Designing a minibinder against ribosomal protein uL30

A tyrosine near the target's C-terminus stands out at this site, lying beside a patch of methionine, leucine and phenylalanine that is bordered by basic side chains. The target is large ribosomal subunit protein uL30 from a Thermoproteota archaeon, and the binder has 79 residues. All structures and binding outcomes here are computed, not measured.

Target sequence: MEGNSSDSKVMAVVRIRGIIDARPEVRTTMEMLHLKRKFRATIISNEPAHLGMLSRIKDYSTFGEIDLNTLILLLRKRGELKDGGRLTDEWLAENTEFKGIDELAKAIINGKIKFHKISWLKPYFRLKPPRKGFKRSTKRAWKDKGELGYRGSDINELLRRMI

Starting binder: DEQEREIHKFMNRVMDLQVALERDLKDKKVLNQLRDALNSQQYKDVLAYYPKGSGPYRFADGIYQVMTALVAKAERALQ

Modelled complex:
């Protein structure tokens, strides 16, 4: 199955803290990434320009390599069209070159299309607070037994609890 | 996986150094710490742990490129 996060060319980014006391560069970066509210997520490429942005927001977010199966679920459950309404297999087949969500997800994972450049799709997801809560502190980094920052493929377990 | 946990710890530390240096480009202590991390065997081990072209490899390699550019910028600021 193609759900292995090691094949992913994209990162999922989830905002998990408020930014009221954050430095201006954190606020600017969250806006550029379309993370205007807590518990929003987005998908970015594994390119140096985008990766440098992640460091600036690591104390307010968590991120890692999303796998195919998680991205399919995320698009199916939380994908929103810019004009309103939910993303569906039927809508994609009628309005785009994609036969359904599985095909769209594969194109995103493989870097063939950039999530934020899809003109008909909102460039973010609205997520729920995670089921069973956070396992660690939301005020400490992953390295310090907390939830913040880079967590690699562990992002997939978190996302599945927030969908 | 304990090795992958250590990799995550290391990468988050490198990113902390990025933020610290961006806040003060002339902080020689932070600059030296970041340069040492980029040149370390540990960074080489991180890149070798993952297949080239994989997601985690692309992340570590991309961060390396960002940090290399930042170190150069800080070195110029100290001239």
């Amino acid at each position: 199955m193609e759900g292995n996060s090691s094949d992913s060319k994209v990162m999922a980014v989830v905002r998990i803290r408020g930014i009221i006391d954050a430095r201006p560069e954190v606020r600017t970066t969250m806006e550029m990434l379309h993370l205007k509210r807590k518990f929003r997520a987005t998908i970015i490429s594994n390119e140096p320009a985008h990766l440098g942005m992640l460091s600036r927001i690591k104390d307010y977010s968590t991120f890692g390599e999303i796998d195919l199966n998680t991205l399919i679920l995320l698009l199916r459950k939380r994908g929103e069209l810019k004009d309103g309404g939910r993303l569906t297999d039927e809508w994609l087949a009628e309005n785009t070159e994609f036969k359904g969500i599985d095909e769209l997800a594969k194109a995103i994972i493989n870097g063939k299309i950039k999530f934020h450049k899809i003109s008909w799709l909102k460039p973010y997801f609205r997520l729920k607070p995670p089921r069973k809560g956070f396992k660690r502190s939301t005020k400490r980094a992953w390295k310090d037994k907390g939830e913040l920052g880079y967590r690699g493929s562990d992002i997939n377990e978190l996302l599945r609890r927030m969908i | 996986d304990e090795q992958e946990r250590e990799i995550h710890k290391f990468m988050n530390r490198v990113m902390d150094l990025q933020v610290a240096l961006e806040r003060d480009l002339k902080d020689k202590k932070v600059l030296n710490q970041l340069r040492d991390a980029l040149n370390s065997q540990q960074y080489k081990d991180v890149l070798a742990y993952y297949p080239k072209g994989s997601g985690p490899y692309r992340f570590a390699d991309g961060i390396y490129q960002v940090m290399t550019a930042l170190v150069a910028k800080a070195e110029r600021a100290l001239q």

The binder docks through helices 1 and 4, reaching that tyrosine, Tyr150, and the target helix running from Pro48 to Arg56. Below, target residues are labelled as such, and all others are the binder's. Each design is built on, and compared with, the best design so far.

1. The first design combines p.His8Leu and p.Gly55Gln. His8 in helix 1 rests against target Tyr150 and Arg151, while Gly55 in helix 4 makes a backbone hydrogen bond with target Ser6. The pair is predicted to impair binding greatly. Leu8 keeps the histidine's partners, but Gln55 trades the Ser6 bond for bonds to target Val10 and Asn46. Contacts disappear elsewhere, suggesting that the added side chain shifts the binder.

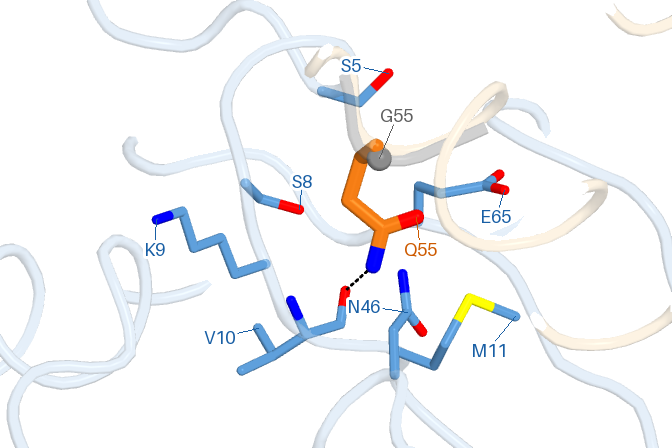
The p.Gly55Gln replacement near target Ser8, Lys9, Val10 and Asn46, with the old side chain gray, the new one orange and target residues blue. Throughout, dashed lines are the polar contacts of just the one model drawn; the text counts only contacts that most of the models share.

2. In helix 4, p.Pro56Glu and p.Ile63Tyr replace a proline touching target Ser6 and Glu65 and an isoleucine touching target Leu51. This design is predicted to impair binding. Glu56 puts acid beside acid at target Glu65, and Tyr63 gives up Leu51 to hydrogen-bond with target Ser55. Repulsion or lost hydrophobic packing could be responsible.

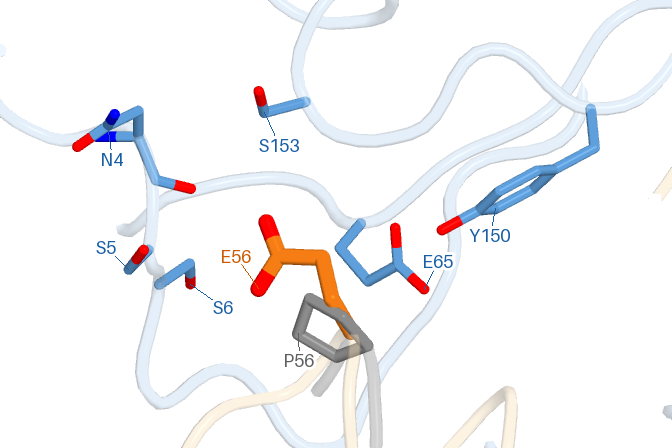
The p.Pro56Glu replacement beside target Ser6 and Glu65.

3. Next come p.Asp16Ala and p.Gln65Ser. Asp16 forms a salt bridge with target Lys58, close to the acidic target Asp59, and Gln65 lies on target Pro48. Predicted binding is essentially unchanged. Both smaller residues only graze their partners, so these contacts appear dispensable; relief from Asp59 may offset the lost bridge.

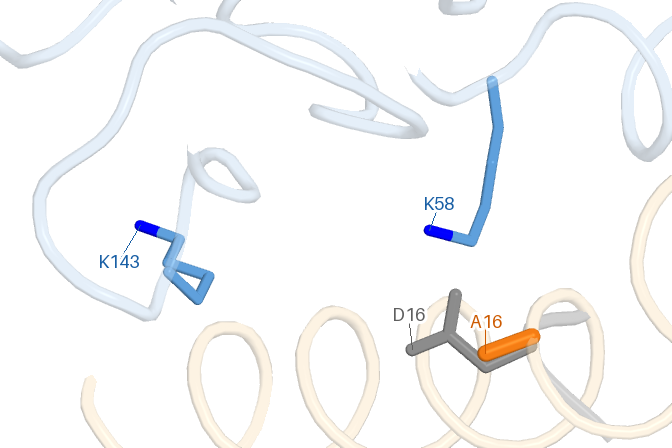
The p.Asp16Ala replacement facing target Lys58.

4. Helix 1 receives p.Asn12Trp and p.Arg23Met. Asn12 touches target Lys58 and hydrogen-bonds to the backbone of target Tyr150, while Arg23 meets the target's own Arg23. The changes are predicted to leave binding about level. Trp12 reaches target Ala141, Leu148 and Gly149, and Met23 removes a like-charge pairing. However, position 12 and His8 both lose target Tyr150, so gains and losses may cancel.

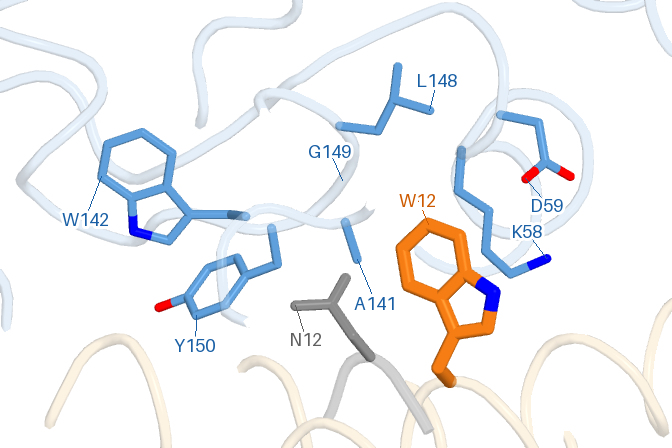
The p.Asn12Trp replacement among target Lys58, Ala141, Leu148 and Tyr150.

5. The replacements p.Arg58Phe and p.Phe59Gly alter neighbours in helix 4. Arg58 touches target Lys9 and Asn46, and Phe59 sits against target Met11, Leu51 and Tyr150. Together they are predicted to impair binding severely. No reliable docking emerges. Stripping the ring from that hydrophobic patch is a plausible cause, and glycine also tends to destabilize helices.

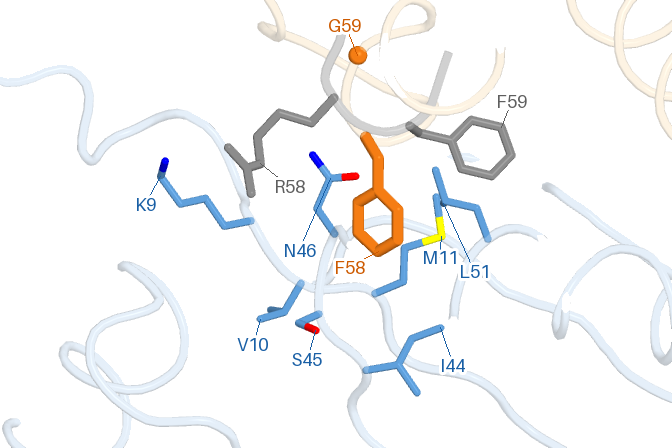
The p.Arg58Phe and p.Phe59Gly replacements with target Lys9, Met11, Asn46 and Leu51.

6. This design carries p.Arg23Asp, opposite target Arg23, and p.Gly62Gln, where glycine in helix 4 just brushes target Pro48 and Leu51. It is predicted to impair binding. Asp23 gains a salt bridge with target Arg23 and Gln62 contacts target Leu51, yet Gln65 and Val66 each lose a contact with the target helix. The glutamine may wedge the helices apart.

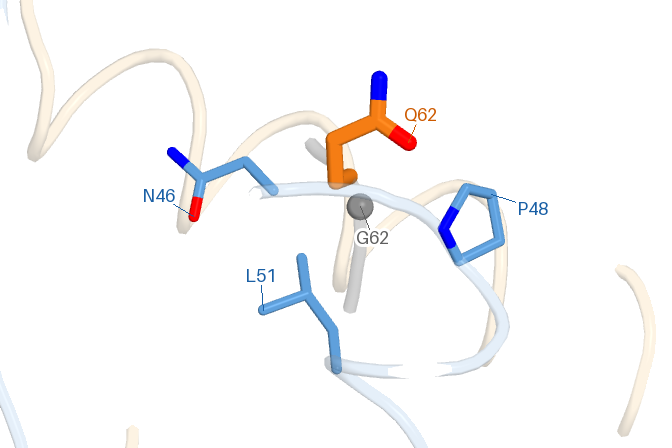
The p.Gly62Gln replacement near target Pro48 and Leu51.

7. With p.Arg58Asp and p.Phe59Tyr, the residue beside target Lys9 reverses charge and the ring on the hydrophobic patch gains a hydroxyl. The combination is predicted to impair binding sharply. Asp58 touches only target Asn46, forming no bridge to Lys9, and Tyr59 keeps the ring's partners. A hydroxyl may be costly in these nonpolar surroundings, though either replacement could be at fault.

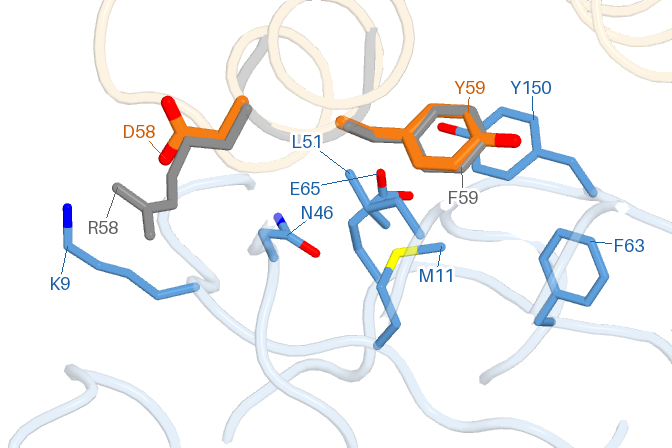
The p.Phe59Tyr and p.Arg58Asp replacements with target Lys9, Met11, Asn46, Leu51 and Tyr150.

8. Here p.Asp27Ser changes a loop residue with no lasting target contact, and p.Val66Tyr changes a helix 4 residue resting on target Pro48 and Gly52. The pair is predicted to improve binding and is carried forward as the best design so far. Tyr66 also covers target Ala49 and hydrogen-bonds to target Arg56. Small target residues probably leave room for a flat ring, making the tyrosine the likelier contributor, although it is not tested alone. Elsewhere, Glu4 gains a salt bridge with target Lys143 and Val19 reaches target Arg56.

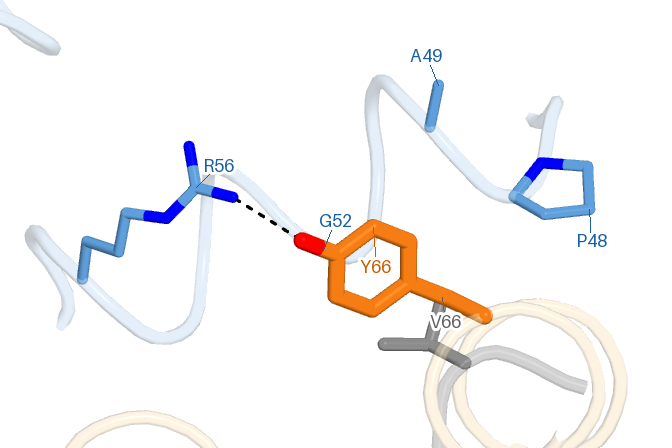
The p.Val66Tyr replacement over target Pro48, Ala49, Gly52 and Arg56.

9. The replacements p.Glu4Asp and p.Pro56Gln shorten the helix 1 acid paired with target Lys143 and exchange a proline that now only skims target Glu65 and Tyr150. No real change in binding is predicted, and neither is kept. Asp4 preserves the bridge, while Gln56 settles against target Tyr150 without evident benefit.

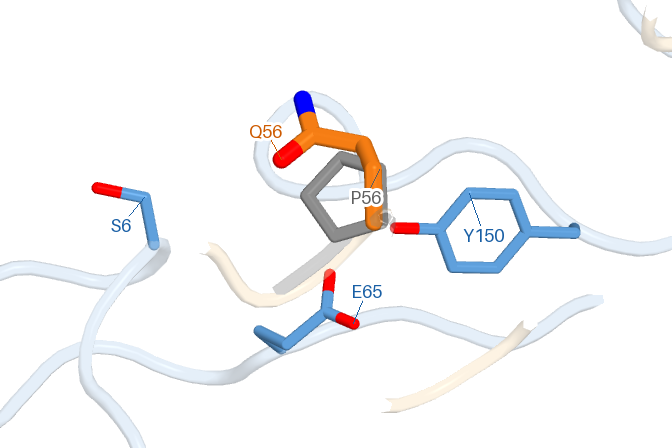
The p.Pro56Gln replacement near target Glu65 and Tyr150.

10. Now p.Arg23His joins p.Gly53Asn. Arg23 still meets target Arg23 but also bridges to target Glu25, and the loop residue Gly53 grazes target Ser6. This design is predicted to impair binding. His23 hydrogen-bonds to both of the arginine's partners, while Asn53 makes little contact. Losing the salt bridge or the glycine's flexibility may explain the cost.

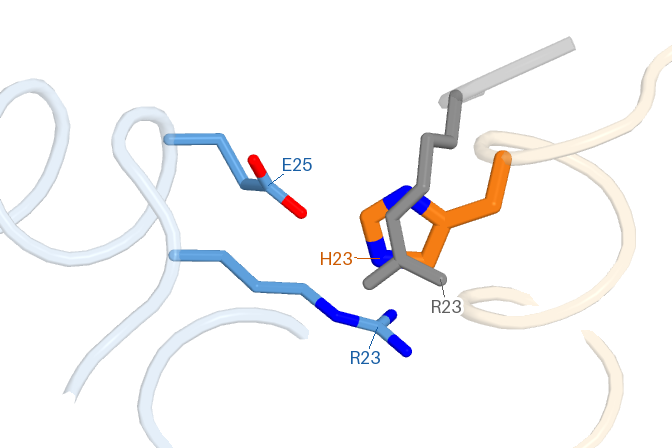
The p.Arg23His replacement beside target Arg23 and Glu25.

11. In p.Asp16Ile and p.Tyr66Arg, the partner of target Lys58 and the ring over target Pro48, Ala49 and Gly52 are both exchanged. The changes are predicted to impair binding greatly. The complex has no dependable pose. Since alanine is tolerated at position 16, suspicion falls on Arg66, which would bring positive charge near target Arg56, though the branched Ile16 may contribute.

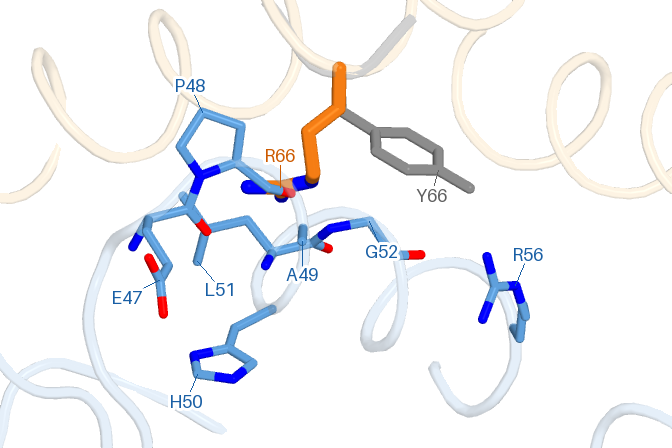
The p.Tyr66Arg replacement, laid onto the earlier design's pose, with target Pro48, Ala49, Gly52 and Arg56.

12. The pair p.Glu4Pro and p.Glu22Lys replaces helix 1 acids that bridge to target Lys143 and Arg56, respectively. It is predicted to impair binding heavily. Pro4 has no lasting contact, and Lys22 faces target Arg56 with the same charge. Lost attraction and added repulsion probably compound each other.

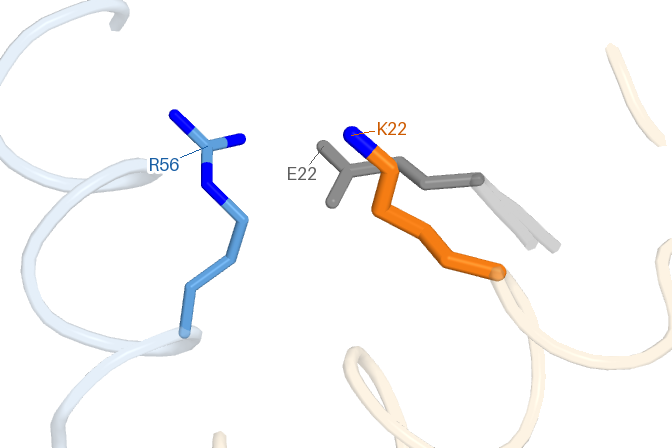
The p.Glu22Lys replacement facing target Arg56.

13. Larger side chains arrive with p.Val19Trp and p.Ser54Ile. Val19 in helix 1 rests on target Ser55 and Arg56, and the loop residue Ser54 scarcely reaches target Ser6. These replacements are predicted to impair binding. Trp19 spreads onto target Arg23 and Glu25 and Ile54 contacts target Ser6, but the bridges to target Glu25 and Lys143 vanish. The added bulk may displace helix 1.

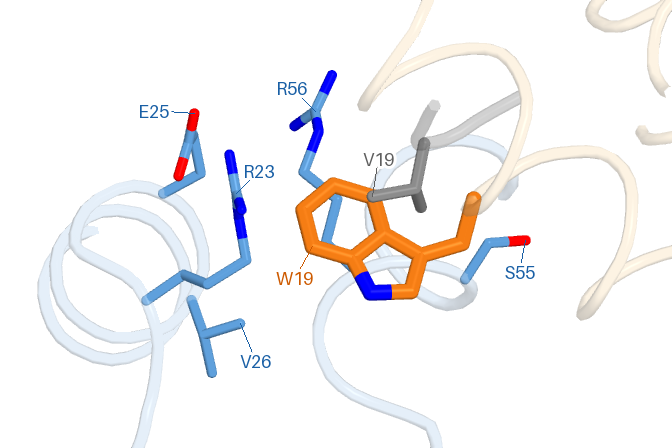
The p.Val19Trp replacement among target Arg23, Glu25, Ser55 and Arg56.

14. This design pairs p.Arg5Glu with p.Arg58Lys. Arg5 in helix 1 brushes target Lys143, and Arg58 now hydrogen-bonds to the backbone of target Ser8. It is predicted to impair binding. Glu5 gains a bridge to target Lys145, but Glu4 loses its own. Lys58 sits near target Lys9 without the backbone bond, which arginine's branched tip may be better able to make.

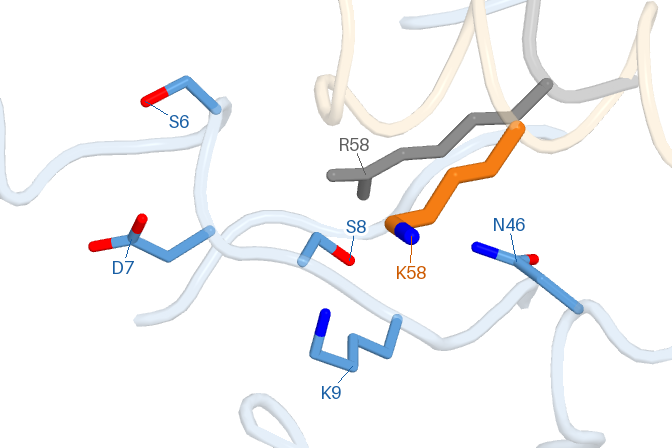
The p.Arg58Lys replacement near target Ser8, Lys9 and Asn46.

15. With p.Val19Ile and p.Gly53Pro, the residue on target Ser55 and Arg56 grows slightly, and the loop near target Ser6 stiffens. The pair is predicted to impair binding severely. Ile19 loses target Arg56, Pro53 only grazes target Asp7, and the Glu4 bridge disappears. As with Asn53, the loop may need a backbone shape that favors glycine.

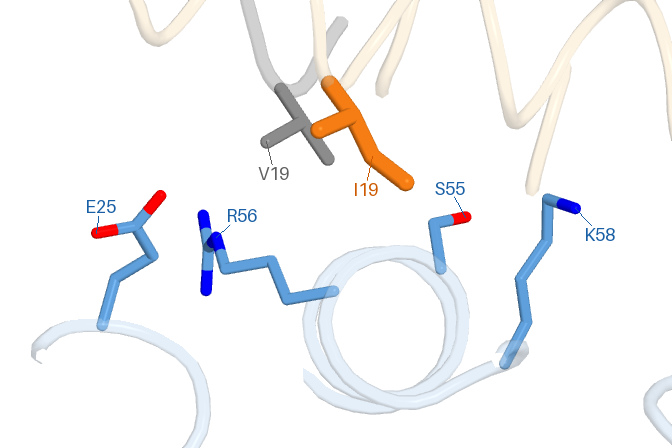
The p.Val19Ile replacement beside target Ser55 and Arg56.

16. Next, p.Asp16Glu lengthens the acid paired with target Lys58, and p.Gln65His places a ring where glutamine meets target Pro48. This combination is predicted to impair binding greatly. Both new residues retain those interactions, so the contacts do not explain the drop.

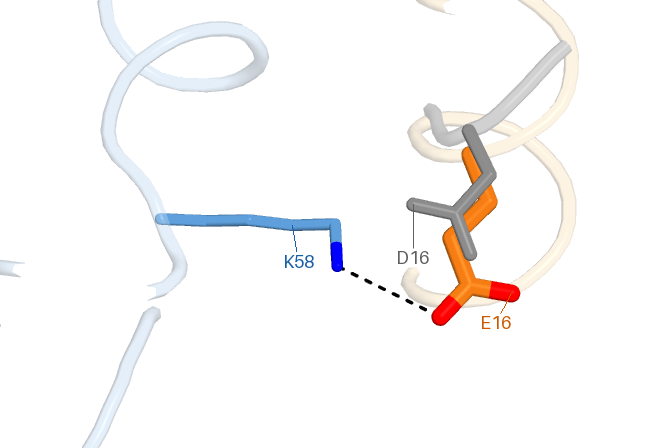
The p.Asp16Glu replacement facing target Lys58.

17. Here p.Arg23His, opposite target Arg23 and Glu25, accompanies p.Phe59Met, whose original ring touches target Met11, Leu51, Phe63 and Tyr150. The design is predicted to impair binding sharply. His23 bonds to target Arg23 but loses Glu25, and Met59 keeps the ring's partners. A flexible chain may fill the patch less well, though His23 also appears in unfavorable design 10.

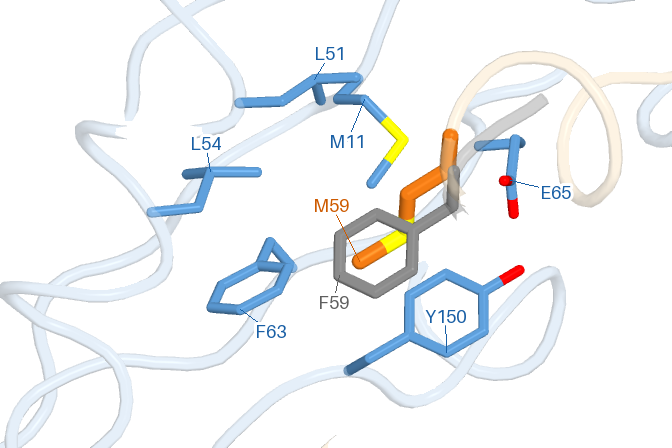
The p.Phe59Met replacement against target Met11, Leu51, Phe63 and Tyr150.

18. The replacements p.Glu4Asp and p.Arg13Lys shorten the partner of target Lys143 and change a helix 1 residue with no lasting target contact. They are predicted to improve binding, and both are kept. Asp4 holds the bridge and Lys13 stays clear of the target. The contacts offer no explanation, and Asp4 brings no net gain in design 9.

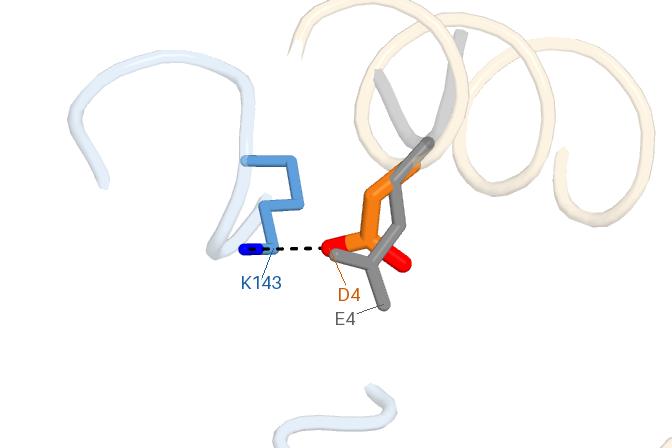
The p.Glu4Asp replacement beside target Lys143.

Design 18 is the best overall, carrying p.Glu4Asp, p.Arg13Lys, p.Asp27Ser and p.Val66Tyr. It has a confidently modelled interface and is predicted to improve binding greatly over the start.

Final binder: DEQDREIHKFMNKVMDLQVALERDLKSKKVLNQLRDALNSQQYKDVLAYYPKGSGPYRFADGIYQYMTALVAKAERALQ

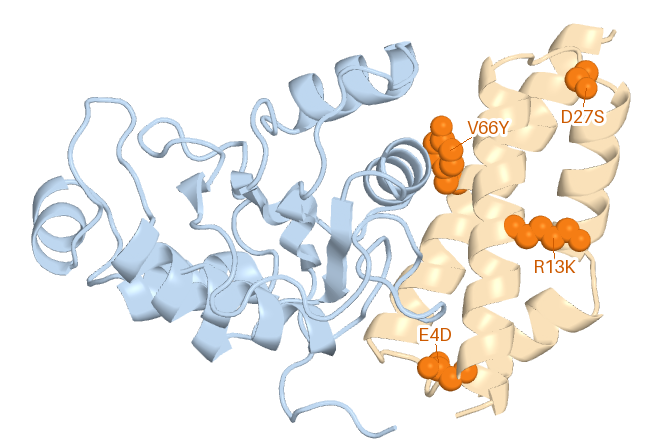
The final complex, with the target pale blue, the binder pale orange and side chains that differ from the start as orange spheres.

Because replacements come in pairs, preferences at single positions are inferences. In helix 4, the predictions favor Phe59 on target Met11, Leu51, Phe63 and Tyr150, supported by the hydrophobic Ile63. They also favor Tyr66 lying across target Pro48, Ala49 and Gly52 and bonding to Arg56, and Arg58 reaching the backbone of target Ser8.

In helix 1, they favor acids at positions 4 and 22, facing target Lys143 and Arg56, and a compact Val19. Met15 and Gln18 remain against target Ser55, but their replacement is untested. The Asp16 bridge seems optional, although not every substitute fares well.

The predictions argue against replacing the glycines at 53, 55 and 62, putting positive charge near target Arg56, or placing an acid beside target Glu65. Extra contacts alone are a poor guide here, since they often come at the expense of existing ones.